# Antibody swaps against a helix-turn-helix protein

The target was a helix-turn-helix type 11 domain-containing protein from Chloroflexota.

Target sequence: MGRRPSQGRLDKYEEIIPEHPDTIRPSQIAQFLQVSRSTVQRDLPALEEQGTLLIEDNRGLLSLFRRRG

Starting antibody Fv (heavy chain H: and light chain L:, each numbered sequentially; target residues carry no prefix): VH: QVQLVQSGAEVKKPGASVKVSCKASGYTSTGPLMNWVRQAPGQGLEWIGWIHRLVDLTKYNEKFKGRVTMTRDTSISTAYMELSRLRSDDTAVYYCATLVRGGPERGSYWGQGTLVTVSS VL: DIQMTQSPSSLSASVGDRVTITCKASQNVYEYLAWFQQKPGKAPKALIYSASNLQSGVPSRFSGSGSGTDFTLTISSLQPEDFATYYCQQSQGNTKTFGQGTKLEIK

Co-folded model of the target and the binder:
Amino acid sequence: MGRRPSQGRLDKYEEIIPEHPDTIRPSQIAQFLQVSRSTVQRDLPALEEQGTLLIEDNRGLLSLFRRRG
Amino acid sequence: QVQLVQSGAEVKKPGASVKVSCKASGYTSTGPLMNWVRQAPGQGLEWIGWIHRLVDLTKYNEKFKGRVTMTRDTSISTAYMELSRLRSDDTAVYYCATLVRGGPERGSYWGQGTLVTVSS
Amino acid sequence: DIQMTQSPSSLSASVGDRVTITCKASQNVYEYLAWFQQKPGKAPKALIYSASNLQSGVPSRFSGSGSGTDFTLTISSLQPEDFATYYCQQSQGNTKTFGQGTKLEIK
Repeated sequence: MGRRPSQGRLDKYEEIIPEHPDTIRPSQIAQFLQVSRSTVQRDLPALEEQGTLLIEDNRGLLSLFRRRG
Repeated sequence: QVQLVQSGAEVKKPGASVKVSCKASGYTSTGPLMNWVRQAPGQGLEWIGWIHRLVDLTKYNEKFKGRVTMTRDTSISTAYMELSRLRSDDTAVYYCATLVRGGPERGSYWGQGTLVTVSS
Repeated sequence: DIQMTQSPSSLSASVGDRVTITCKASQNVYEYLAWFQQKPGKAPKALIYSASNLQSGVPSRFSGSGSGTDFTLTISSLQPEDFATYYCQQSQGNTKTFGQGTKLEIK
């Protein structure tokens, strides 16, 4: 079982990820948050668990569909 | 409420540069992208590009690539668009805007526009 | 580059008419198409997002349809305040392109 991501970091994703249909690369998120790309990938399930809905396209680019309530 | 307030009108000679500012209030609810759009007199809308508020990321219309630079100052919630090597056909009203956003609470917010006149 | 072509470039219509404006994309833009209304001297106002979804506060007489390359904006019963210029705008691939506009005038 991996460690839980910090809530402080999770809270920043909705500020960073453009609203659908505009997109951003996970590596650009990682650079801004100063974490590895693998950390960003591991954070995504936690975001969805909290109610943040993301769309990932076939190139791995992310867009925000719905903010958590 | 989101408000986008732009810098005042400018008159420039051909070959000069112009830098237009766009200050956002209520910024936290607008999403991360700020778009720049222009409209020449009697003409349609033309997208110039966007800049991300937080990440060092821009996207430019290829027509303007090499002449446009977008920057931001997050400490004062302000975005900038600089257009260089101006020519008379760059005369237009320049808008900052959060164009189209999905979802029922999302809209499009536009600045009041900045007239840039390029004349000899 | 994705080009957006609107038809017609202008039209005249009477209050109460059903008006249809079309927009064609030079390549697939999926549903990433918006419609804007602009009145003289004012900034544009968004009407439709994602091809068919009405923006909050926009009257229900406005509707959008289409996907891929062919899109339509319909005003089911034209009102005096609807005389304006209308633009479509695509958002595919982190880029934006506006159509050239359709000027709607009172007959």

Every structure and outcome here is a computed prediction, not a laboratory measurement.

## H:P32A, H:H52Y, H:R53F and L:S91D

Against the starting baseline, this mutant was predicted to lose heavily on affinity. H:Pro32 had rested on Ile16, Ile17 and Pro18, H:His52 had hydrogen-bonded to the Ile16 backbone, and L:Ser91 had lain against Pro21. The mutant could not be placed reliably, leaving the cause open.

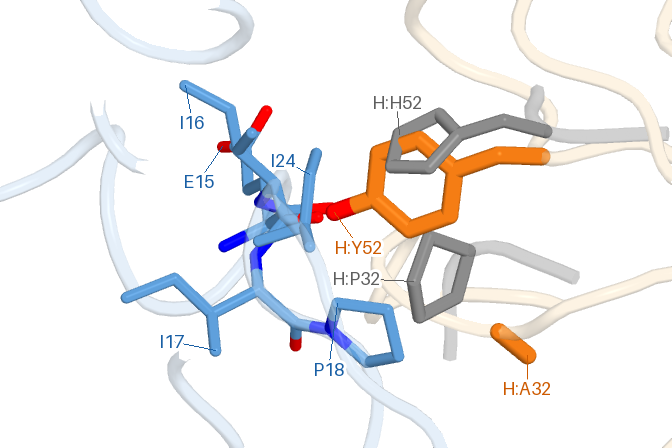
H:H52Y and H:P32A laid onto the earlier pose near Ile16 and Pro18, with old side chains gray, new ones orange and target residues blue. These views use one predicted model apiece and draw its polar contacts as dashes; some don't hold up in repeat predictions, and the text doesn't count them.

## L:S91R and L:K96R

Once these swaps were introduced, the antibody became a tighter binder in the prediction. L:Arg91 kept serine's contact with Pro21 while adding a salt bridge to Asp22 and a hydrogen bond to the Glu19 backbone. L:Arg96 preserved lysine's bridge to Asp22, although H:Arg106 lost its bridge to Glu19. Extra positive charge plausibly suited this acidic loop. The pair became the baseline.

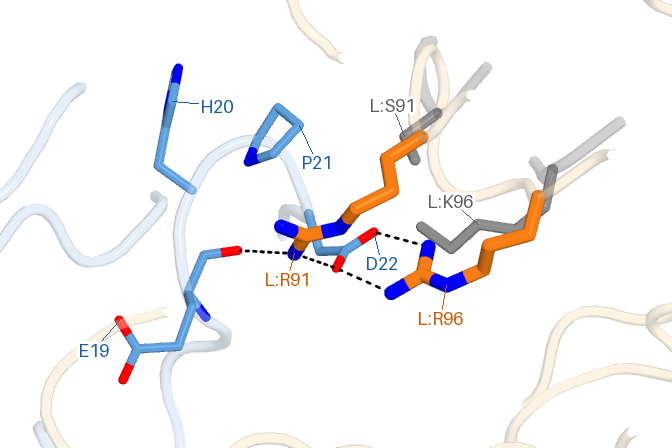
L:S91R and L:K96R beside Glu19, Pro21 and Asp22.

## L:R91S

With this reversal, binding was expected to fall far below the baseline. The arginine's bonds to Asp22 and Glu19 were given up, and no dependable pose emerged. Since L:Arg96 remained, this isolated L:Arg91 as important, probably for its reach and charge.

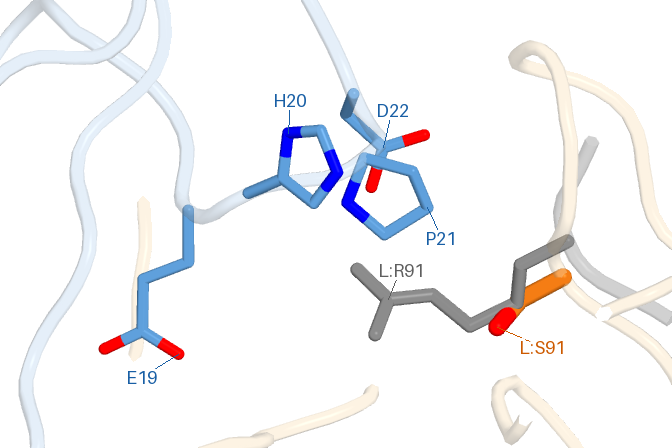
L:R91S beside Glu19, Pro21 and Asp22.

## H:V55S

The computed result for this swap was much weaker binding. H:Val55 had leaned on Phe32 in a target helix, and the serine mutant had no convincing placement. A small, polar side chain was probably a poor partner for that aromatic ring.

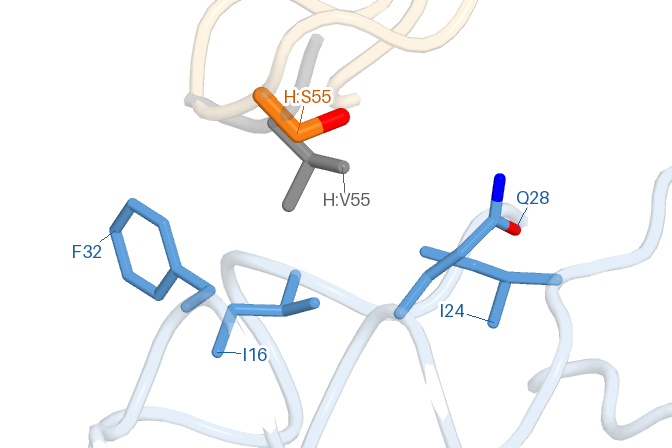
H:V55S near Ile24 and Phe32.

## H:D56Y, H:L99E, H:V100I and H:E105W

Benchmarked against the baseline, this mutant ranked far lower for predicted binding. H:Leu99 had nestled against Glu19, whereas glutamate brought negative charge close to Asp22, suggesting repulsion. Neither new aromatic residue found a lasting contact, and H:Ile100 only grazed Glu19. L:Arg91 also lost its backbone hydrogen bond.

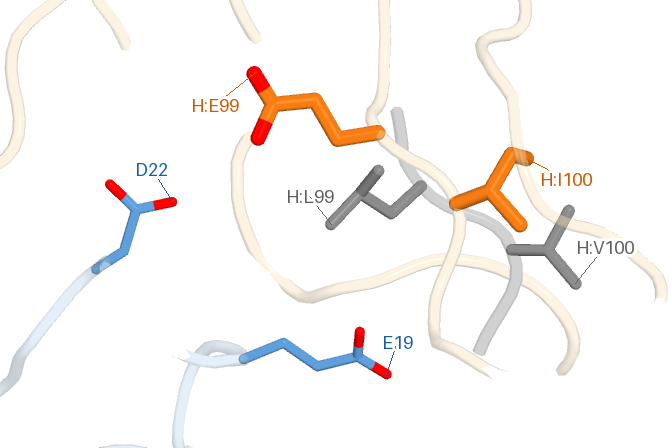
H:L99E and H:V100I near Glu19 and Asp22.

## H:R101P, H:G102D, L:R91K and L:R96L

Together, these swaps were modelled as strongly affinity-reducing, and the pose was uncertain. Both arginines that bridged to Asp22 were replaced, one by an uncharged leucine, and aspartate arrived where the H:Gly102 backbone had bonded to Glu19. A poorer charge match was a plausible cause, though proline could also have distorted CDR-H3.

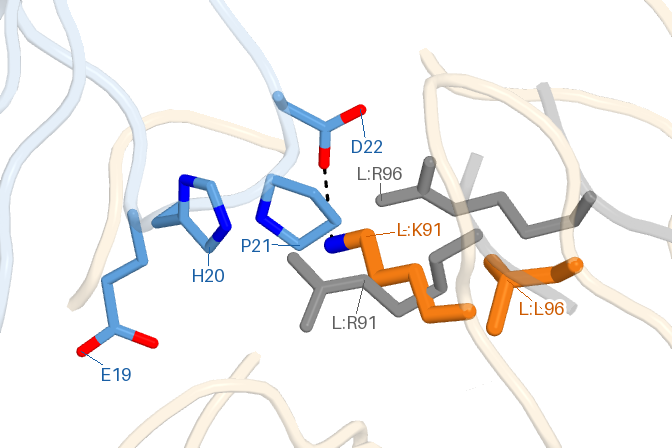
L:R91K and L:R96L near Pro21 and Asp22.

## H:P32Y, H:G103Y, H:E105W and L:Y32S

This mutant lost by a wide margin on predicted affinity. L:Tyr32 had hydrogen-bonded to His20 and covered both His20 and Pro21, which serine would be too short to match. Bulky rings also replaced H:Pro32 against Ile16 and Pro18, and H:Gly103 beside Glu19. Without a trustworthy pose, crowding could not be distinguished from lost contact.

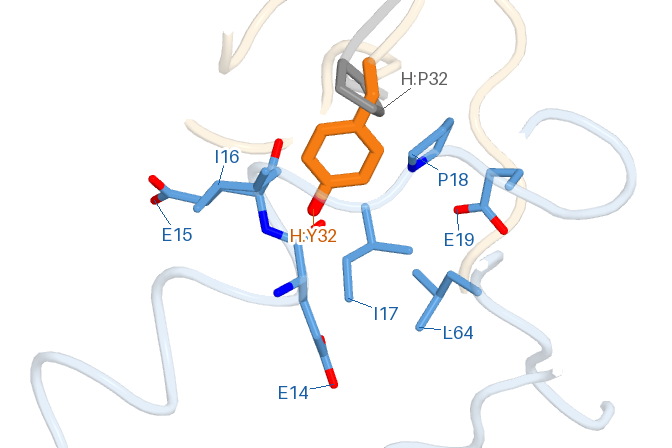
H:P32Y laid onto the earlier pose near Ile16 and Pro18.

## H:L54I, H:L99Q, L:Y32W and L:N94S

With these swaps in place, the antibody became a much weaker binder in the model. H:Ile54 added Ile16 to leucine's contacts with Glu15 and Phe32, but H:Gln99 let go of Glu19. L:Trp32 still covered His20 and Pro21 without tyrosine's hydrogen bond, and L:Ser94 lacked asparagine's bonds to Thr23. L:Arg91 lost its bond to Glu19 too. Added packing apparently could not offset these losses.

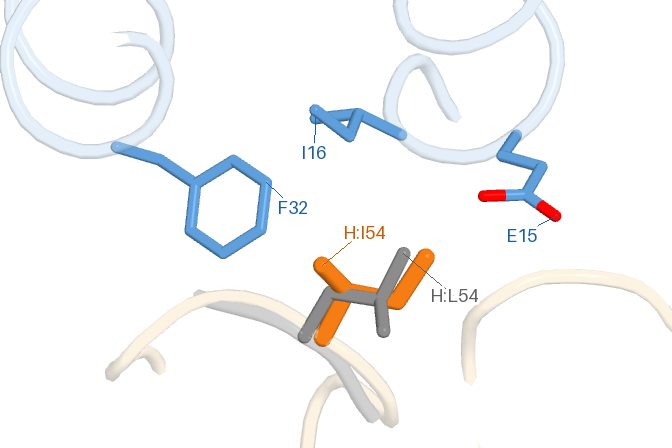
H:L54I beside Glu15, Ile16 and Phe32.

## H:R101T

Binding was expected to increase with this swap. In CDR-H3, H:Arg101 had only brushed Glu14 and Glu19, whereas threonine settled against Glu19. A compact side chain seemed to fit better than a long, flexible one, even beside acidic residues. This mutant became the baseline.

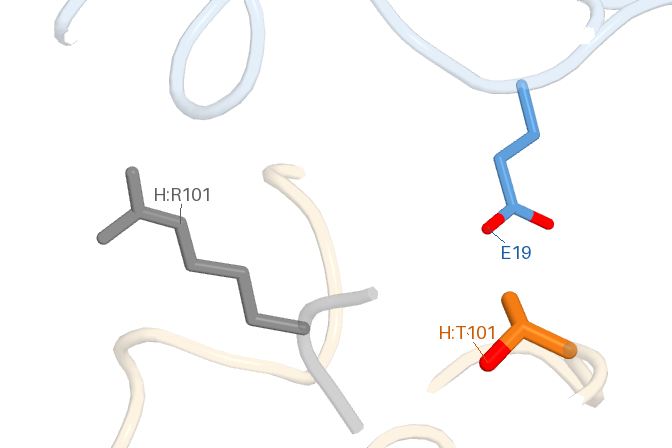
H:R101T beside Glu19, with the old binder laid onto the new pose.

## H:Y27H, H:G102V, H:G103L and L:Q92I

The calculation for this set gave tighter binding. Neither glycine had held a steady contact in the current baseline. Now H:Val102 lay against Glu19 and bonded to it through its own backbone, while H:Leu103 reached Leu64 and Arg67 on a target strand. H:Glu105 gained a salt bridge to Arg67 and H:Arg106 a hydrogen bond to the Glu14 backbone, though L:Arg91 lost its backbone bonds to Glu19 and His20.

H:His27 and L:Ile92 made no lasting contact, so the larger CDR-H3 footprint was the likeliest explanation. All four swaps were carried forward.

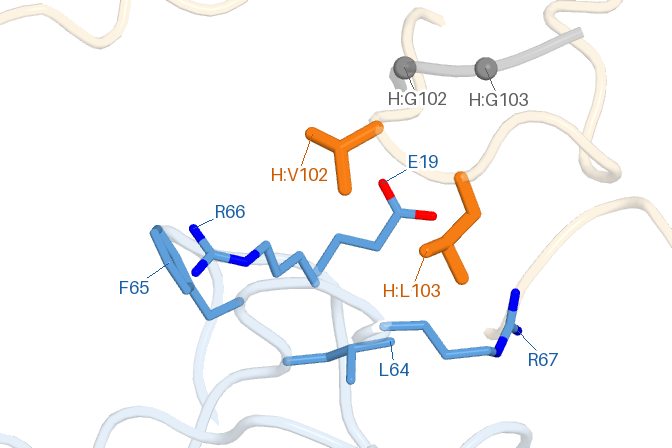
H:G103L and H:G102V near Glu19, Leu64 and Arg67, with the old binder laid onto the new pose.

## H:L54F and H:L103G

Compared with the baseline, this mutant ranked lower for predicted binding. H:Phe54 added contact with Ile16, but glycine gave up leucine's hold on Leu64 and Arg67. H:Val102 picked up Arg67, yet the salt bridges of H:Glu105 and H:Arg106 disappeared. H:Leu103 may have steadied the loop, although the phenylalanine could have shared the blame.

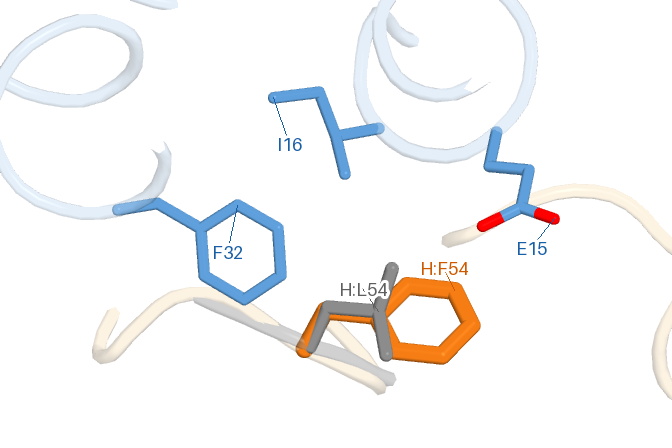
H:L54F beside Glu15, Ile16 and Phe32.

## H:P32V and H:V55I

In the modelled complex, this pair was roughly affinity-neutral. H:Val32 kept Pro18 and traded Ile16 for Glu15, while H:Ile55 kept Phe32 but lost Ile24. Similar nonpolar side chains seemed tolerable here, and the baseline stayed unchanged.

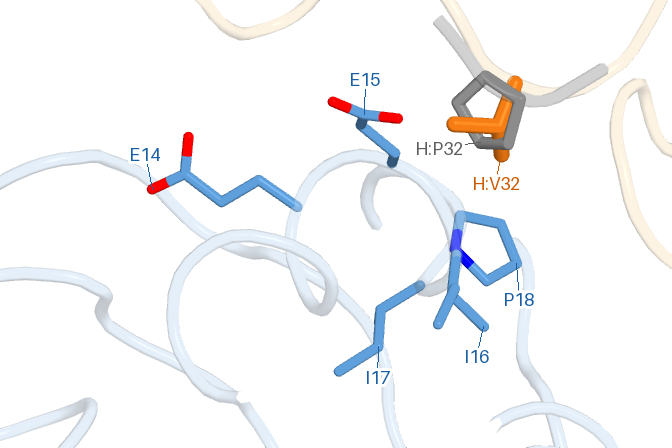
H:P32V near Glu15, Ile16 and Pro18.

## H:L54P, H:R106A, L:R91K and L:N94S

Against the baseline, this mutant lost badly on computed affinity. The swaps replaced H:Leu54 on Phe32, H:Arg106 on Glu14 and Glu19, L:Arg91 on Asp22 and L:Asn94 on Thr23. With so many anchors altered and no credible pose, no single cause stood out.

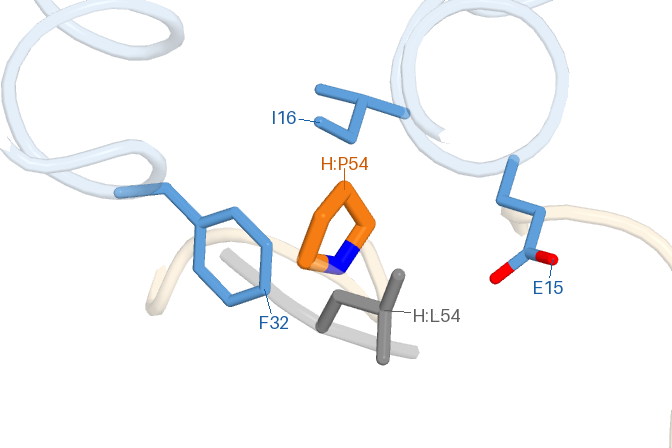
H:L54P laid onto the earlier pose near Glu15 and Phe32.

## H:L57Q and L:N94R

Once this pair was introduced, the antibody was predicted to be a far weaker binder. H:Leu57 had rested on Ile24 and Gln28, and L:Asn94 had bonded to both the backbone and side chain of Thr23. Glutamine may have been too polar or arginine too long, but the placement was too uncertain to tell.

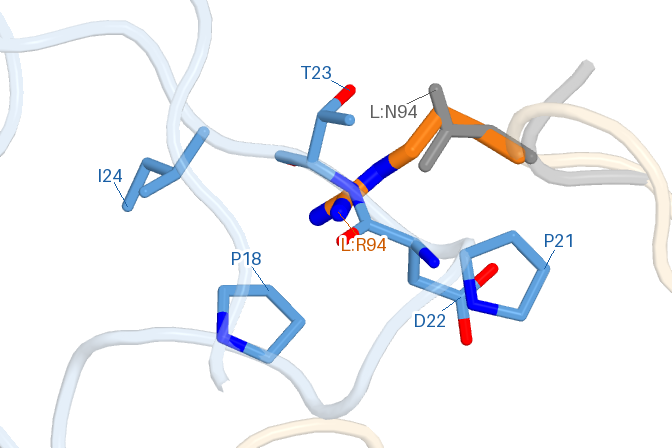
L:N94R laid onto the earlier pose near Asp22 and Thr23.

## H:L54F and H:T101R

For this mutant, binding was expected to drop sharply. H:Phe54 again added Ile16, but H:Arg101 merely skimmed Glu19 and Leu64, where threonine had been hydrogen-bonding to Glu19. H:Leu103 lost Leu64, H:Glu105 lost its bridge to Arg67, and H:Arg106 lost its bond to Glu14. This fitted the earlier preference for threonine, though H:L54F was never tested alone.

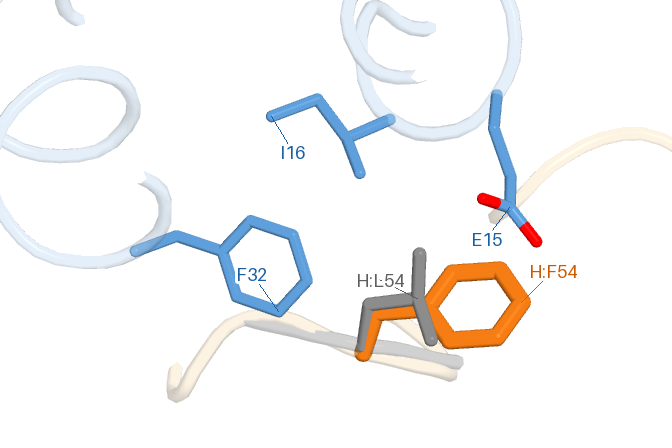
H:L54F against Glu15, Ile16 and Phe32.

## The resulting design

The best design carried H:Y27H, H:R101T, H:G102V, H:G103L, L:S91R, L:Q92I and L:K96R. It was predicted to bind far better than the start, with a confidently modelled interface.

Final sequence: VH: QVQLVQSGAEVKKPGASVKVSCKASGHTSTGPLMNWVRQAPGQGLEWIGWIHRLVDLTKYNEKFKGRVTMTRDTSISTAYMELSRLRSDDTAVYYCATLVTVLPERGSYWGQGTLVTVSS VL: DIQMTQSPSSLSASVGDRVTITCKASQNVYEYLAWFQQKPGKAPKALIYSASNLQSGVPSRFSGSGSGTDFTLTISSLQPEDFATYYCQQRIGNTRTFGQGTKLEIK

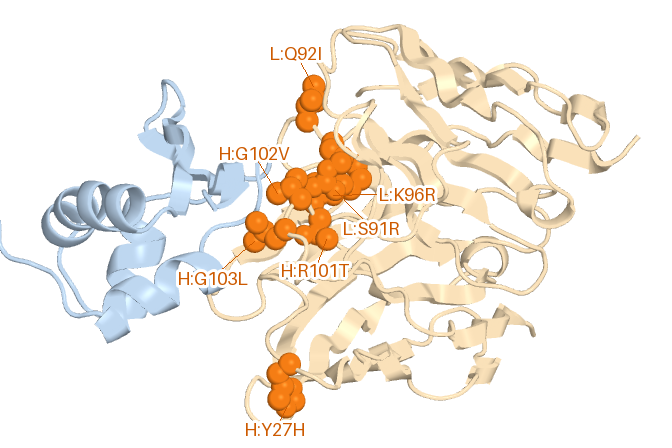
The whole final complex, with the target pale blue, the binder pale orange and side chains that differ from the start as orange spheres.

## What this target wants

The predictions favored gripping the target's Ile17 to Ile24 loop from both chains. Asp22 took positive charge from L:Arg91 and L:Arg96, while L:Tyr32 and L:Asn94 supplied hydrogen bonds to His20 and Thr23. Glu19 suited compact H:Thr101 and H:Val102, with a salt bridge from H:Arg106. The neighboring strand accepted nonpolar H:Leu103 and acidic H:Glu105.

Around Ile16, Pro18, Ile24 and Phe32, the predictions favored keeping modest nonpolar side chains at H:32, H:33, H:54, H:55 and H:57, along with the hydrogen bond from H:His52.

Single swaps argued most directly against serine at H:55 or L:91 and arginine at H:101. Combined swaps suggested, less firmly, avoiding acidic residues near Asp22, giving up the hydrogen bonds to His20 and Thr23, or adding aromatic bulk just to gain contact.